Designing a minibinder for a 4-fold beta flower domain-containing protein

The target, a 4-fold beta flower domain-containing protein from Chloroflexota: MRGLIDRKGEQIGYFVGDKLYTMDGEYTGRLEGEYIVNLAGERVWRVVGQGVYSLDQSETIGYISGAPLEHDD

The starting binder: GSKEKLSIKEFERLSKEFIKKSKNPSKARKIMRIAMLKNGGSSTVEEIIKEMSKKLSKEDFEIFIKILKKVMAAQ

The two are predicted to dock like this:
Amino acid sequence: MRGLIDRKGEQIGYFVGDKLYTMDGEYTGRLEGEYIVNLAGERVWRVVGQGVYSLDQSETIGYISGAPLEHDD
Amino acid sequence: GSKEKLSIKEFERLSKEFIKKSKNPSKARKIMRIAMLKNGGSSTVEEIIKEMSKKLSKEDFEIFIKILKKVMAAQ
Repeated sequence: MRGLIDRKGEQIGYFVGDKLYTMDGEYTGRLEGEYIVNLAGERVWRVVGQGVYSLDQSETIGYISGAPLEHDD
Repeated sequence: GSKEKLSIKEFERLSKEFIKKSKNPSKARKIMRIAMLKNGGSSTVEEIIKEMSKKLSKEDFEIFIKILKKVMAAQ
């Protein structure tokens, strides 16, 4: 199971396959291509390698665990 | 109306501004990241306000509401 880890090292969610859940177990989104999307299909964050960034890429959100670290944006 | 939903861009703008102005930015960041996941397309502004009133200190809640009003007025 891959975790969604914030930049402070706290896990804020987890993936089961491509489906993203909150730590409370609520299905809230999924990984689609280079984006995390919500249940409405709207892009929430951008994924580059295993790094997770805001859509305008001005902010590092965190990373997906079990993947290479340290991507330039 | 009071039943409307925030767009993802509005949520991002709200997040950035609130984290910058919060009395506890580390806690604010965590709360806003979780809110982005939980509220993506499914929560109304009223539901978001209710949740934030429970999670934020009184001071941070007032800051959050001020910024939310600005974000909603700009759209």

Every structure and binding outcome here came from a model, and none was measured.

Variant 1. With A28→S/R29→A, the binder was predicted to bind more weakly than the starting parent sequence. Both positions lay in helix 2, where A28 had no steady contact and R29 sat near the target's R7. Removing that like-charge pairing might have seemed helpful, but the variant could not be placed reliably, and the old contacts did not explain the loss.

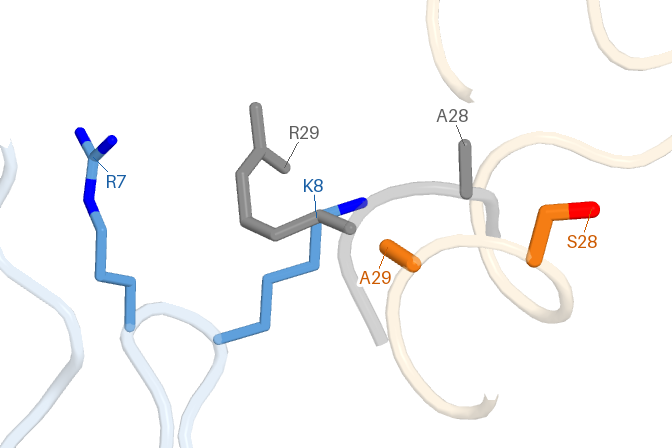
R29→A/A28→S near target R7 and K8, with old side chains in gray, new ones in orange and target residues in blue. The close-ups each come from a single predicted structure, whose polar contacts are dashed; some don't hold up in repeat predictions, and the text doesn't count them.

Variant 2. For K30→R/I34→F, modelled binding was weaker than the parent's. In helix 2, K30 had formed a salt bridge with target E10, and I34 had grazed target I12. Arginine preserved the charge, so the bulky phenylalanine was a plausible culprit, though the binding geometry was too uncertain to tell.

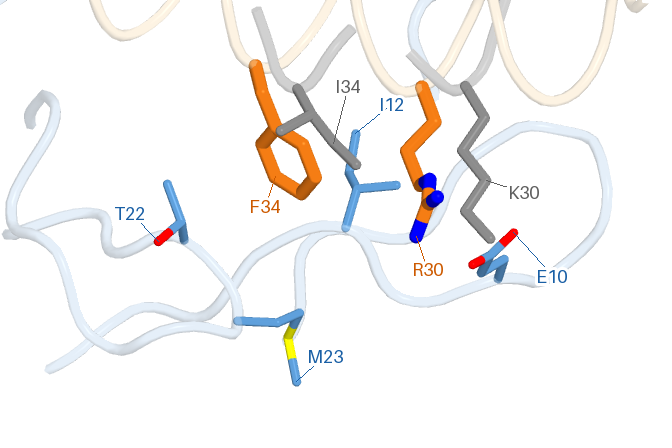
K30→R/I34→F with target E10, I12, T22 and M23.

Variant 3. The sequence containing R29→N/R33→K was predicted to bind about as tightly as the parent, which was retained. N29 shed the repulsion from target R7 and brushed D6 and K8. Like the arginine before it, K33 paired with target E59 and lay against I61. Helix 1, however, lost contacts with target E42, L55 and D56, perhaps offsetting any gain.

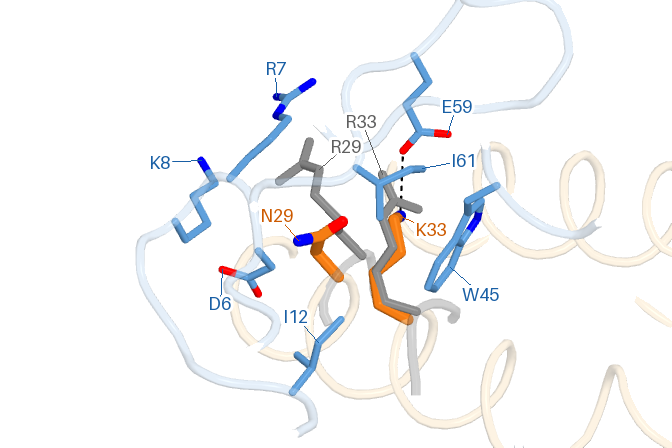
R33→K/R29→N with target D6, R7, K8, E59 and I61.

Variant 4. Under L37→A/G40→A, predicted affinity fell sharply. L37, in helix 2, had nestled among target L4, I12, L20, T28 and W45, while the loop residue G40 only skimmed target N38. No dependable complex emerged. Alanine probably left that largely hydrophobic patch unfilled, although losing glycine's flexibility could also have hurt.

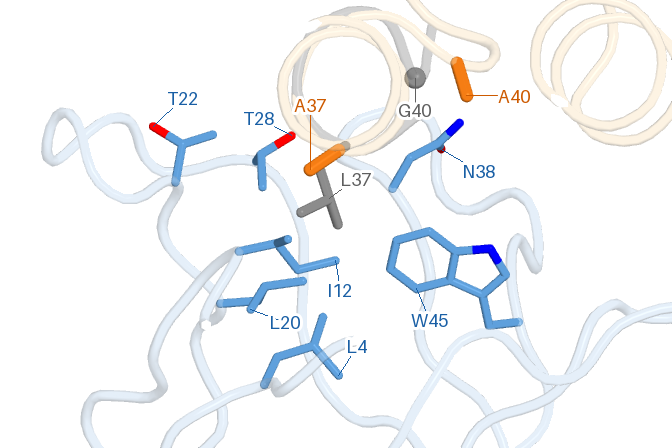
L37→A/G40→A with target L4, I12, L20, T28, N38 and W45.

Variant 5. Given I8→V/K30→E, the binder was expected to bind less strongly. I8, in helix 1, had rested on target E42 and V44, and valine offered less reach. Glutamate at 30 put a negative charge where lysine had paired with target E10. Either could have cost binding, and the model settled on no clear arrangement.

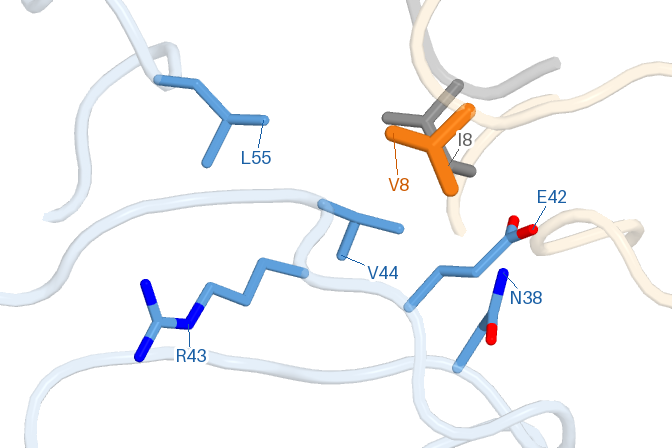
I8→V with target E42, V44 and L55.

Variant 6. For K16→R/S42→V, computed binding was stronger, and this became the parent sequence. In helix 1, K16 had made a salt bridge with target D56 and a hydrogen bond to S58, whereas R16 bridged both D56 and E59. Arginine's broad charged tip may have suited this acidic loop. V42, in a binder loop, also gained glancing contact with target N38 and A40, so the credit could not be divided.

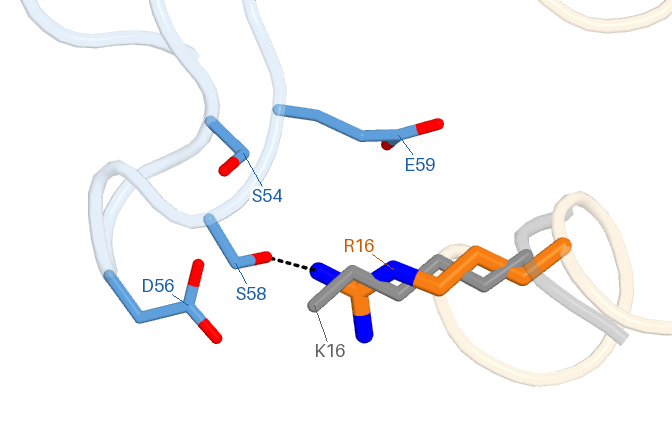
K16→R with target S54, D56, S58 and E59.

Variant 7. The sequence containing R16→K/R33→Y bound more loosely in the prediction. Lysine at 16 still reached target E59 but lost D56. Tyrosine at 33 kept arginine's packing against target I12, W45 and I61, yet could not make its salt bridge to E59. Binder R29 also came near target R7 again. Poorer charge pairing was the likely cost.

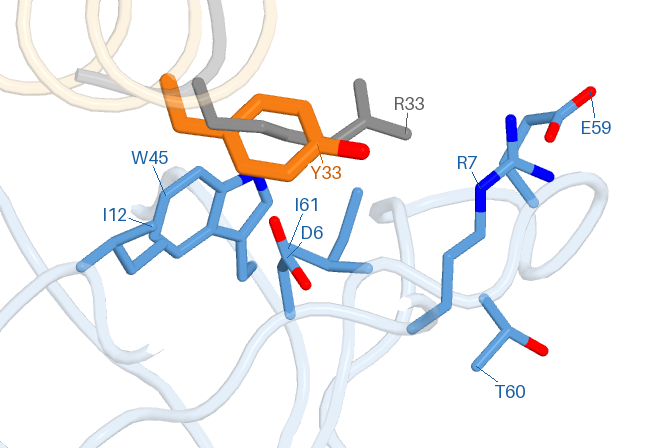
R33→Y with target I12, W45, E59 and I61.

Variant 8. Under K30→R/R33→Y/M36→Q, modelled affinity went down. R30 kept the salt bridge to target E10 and touched I12. In helix 2, M36 had lain on target V44 and W45, whereas Q36 hydrogen-bonded to W45. Y33 added packing on target D6 but offered E59 only a hydrogen bond, possibly a poor substitute for a charge pair.

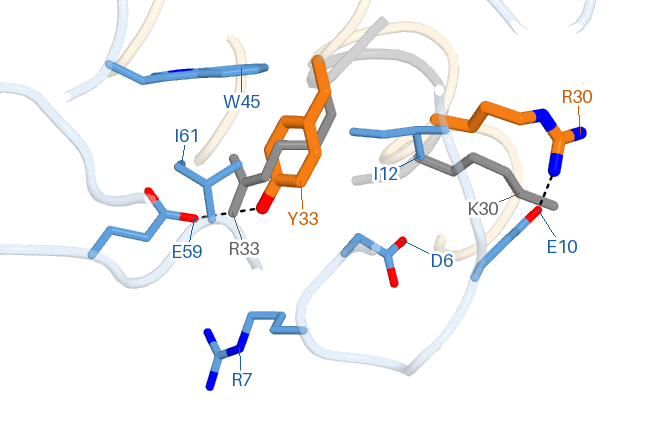
R33→Y/K30→R with target D6, E10, I12, W45 and E59.

Variant 9. With just K30→R/R33→Y, the binder was again predicted to bind less strongly than the parent, so the previous loss had not required Q36. Both residues packed against the target, but their salt bridges to E10 and E59 were gone. New contacts from binder I34 to target T22 and binder L37 to target V44 apparently did not compensate.

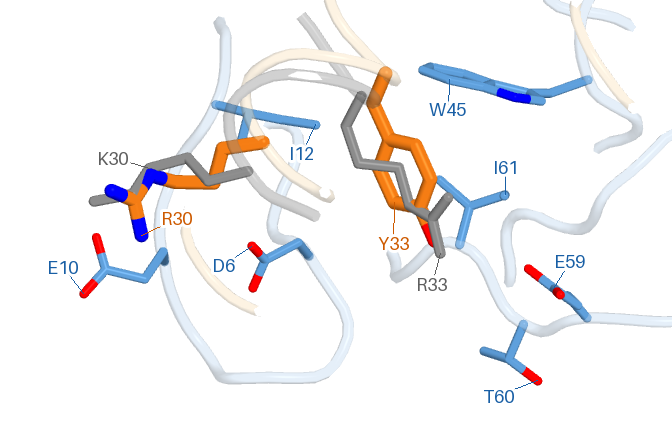
R33→Y/K30→R with target E10, I12, W45, E59 and I61.

Variant 10. For R33→H/M36→K/K38→Y, computed binding was far weaker, with no trustworthy placement on the target. These helix 2 mutations removed the positive charges that had paired R33 with target E59 and K38 with target E26. They also put a charge where methionine had covered target V44 and W45. Any of the three could have contributed.

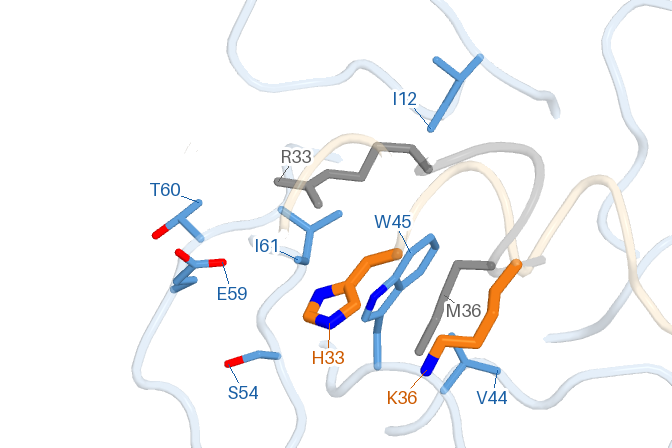
R33→H/M36→K with target V44, W45, E59 and I61.

Variant 11. The sequence containing R33→K/G41→Q was predicted to bind far more loosely, and its position on the target was unresolved. Lysine at 33 had been tolerated in variant 3, albeit in a different background, which cast suspicion on the loop mutation. G41 had only brushed target N38 and E42, but the loop may have needed glycine's small size or backbone freedom.

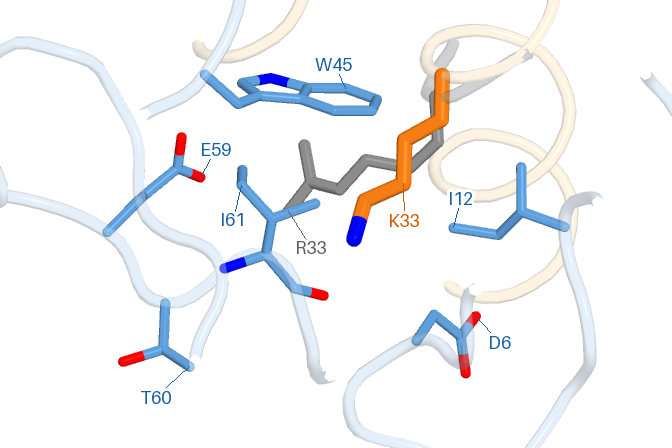
R33→K, with the variant laid onto the parent's pose, beside target I12, W45, E59 and I61.

Variant 12. Under S2→L/M36→Q, predicted affinity went up, making this the new parent sequence. Position 2 had no steady target contact before or after. Q36 stayed against target W45 but gave up methionine's contact with V44, while binder E12 and R16 gained packing on target S54 and E59, respectively. The binder may have seated better, but neither mutation was tested alone.

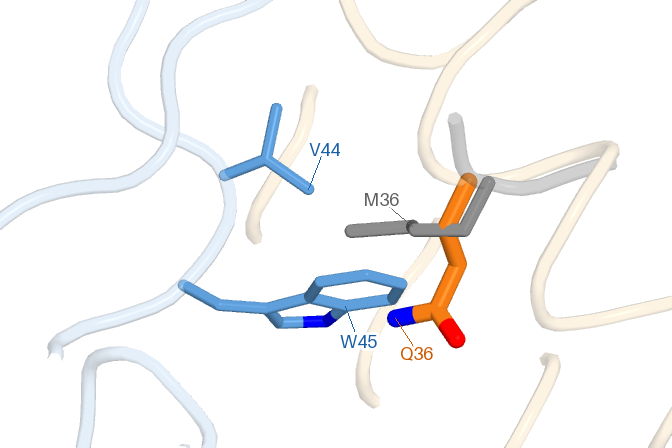
M36→Q with target V44 and W45.

Variant 13. With E10→Q/K30→R/N39→Y, the binder was expected to bind more strongly, and all three mutations were carried forward. Binder positions 10, in helix 1, and 39, in helix 2, made no lasting target contact in either form. R30 packed and paired with target E10 just as lysine had. The contacts did not explain the gain, but the earlier losses with K30→R evidently had not ruled out arginine here.

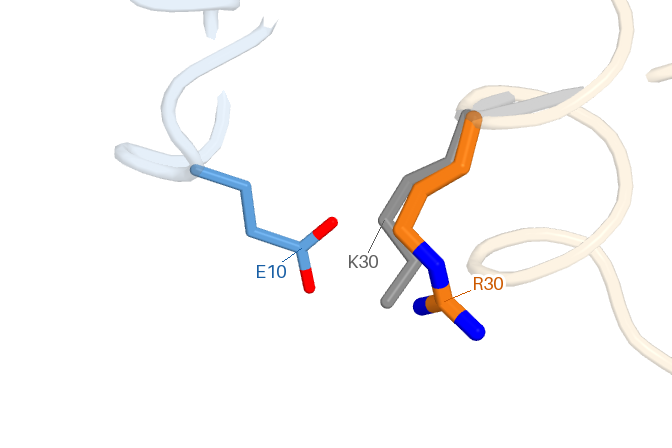
K30→R with target E10.

Variant 14. For R33→Y/K55→V, modelled binding was far weaker than the updated parent's. Position 55, in helix 3, stayed off the interface. Y33 packed on target D6, I12, W45 and I61, but its link to E59 was reduced to a hydrogen bond. Binder I34 also left target T22, and binder R29 approached target R7. The missing salt bridge was again a likely contributor.

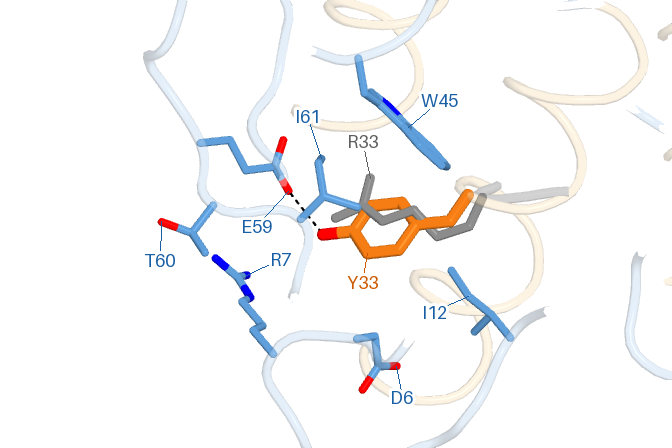
R33→Y with target D6, R7, I12, W45, E59 and I61.

Variant 15. The sequence containing K21→L/R33→Y/A74→S bound far more loosely in the model. Positions 21 and 74, in helices 1 and 4, never engaged the target steadily. Y33 packed as in variant 14 but made no bond to target E59, and binder R16 lost its salt bridge to target D56. That probably left the target's acidic loop poorly matched.

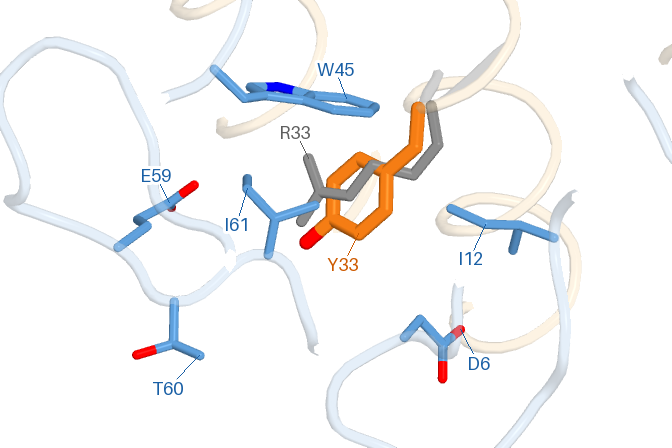
R33→Y with target D6, I12, W45, E59 and I61.

Variant 16. Under F18→V/R33→Y/M72→L, computed affinity dropped steeply. Positions 18 and 72, in helices 1 and 4, lay outside the interface, though changing them might have disturbed the binder's own packing. Y33 again traded the salt bridge with target E59 for a hydrogen bond. Tyrosine was never tested alone, but its losses alongside such varied partners suggested that position 33 needed a positive charge.

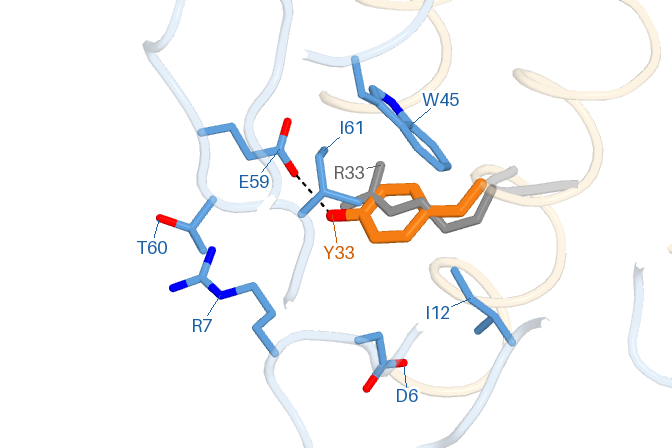
R33→Y with target D6, I12, W45, E59 and I61.

The best design was variant 13, which carried S2→L/E10→Q/K16→R/K30→R/M36→Q/N39→Y/S42→V. It was predicted to bind far better than the starting binder, with a confidently modelled interface.

Its sequence: GLKEKLSIKQFERLSREFIKKSKNPSKARRIMRIAQLKYGGVSTVEEIIKEMSKKLSKEDFEIFIKILKKVMAAQ

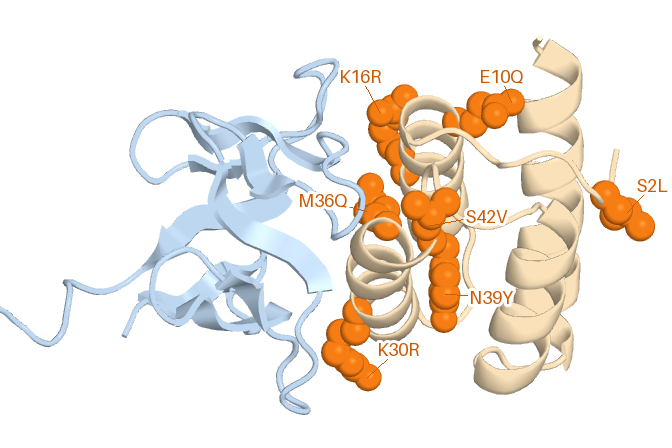
The final complex, with the target in pale blue, the binder in pale orange and side chains that differ from the start as orange spheres.

For this target, the predictions favored hydrophobic packing surrounded by positive charges. In the final model, binder L37 rested on target L20, T28 and W45, while binder I8 covered target E42 and V44 and binder I34 touched target T22. Substantial nonpolar side chains appeared to suit these sites, whereas position 36 accepted a neutral, polar glutamine against target W45. Binder K9 and E12 held onto the target's loop around L55.

The salt bridges ran from binder R16 to target D56, R29 to D6, R30 to E10, R33 to E59 and K38 to E26. Position 33 had the strongest support for a long, positive side chain, able to lie across target I12, W45 and I61 and still pair with E59. The predictions also favored keeping glycine at binder positions 40, whose backbone hydrogen-bonded to target N38, and 41. They argued against tyrosine or histidine at 33, an acid at 30, a shorter side chain at 8 or 37, and perhaps extra bulk at 34, though each of those mutations was seen only in combination with others.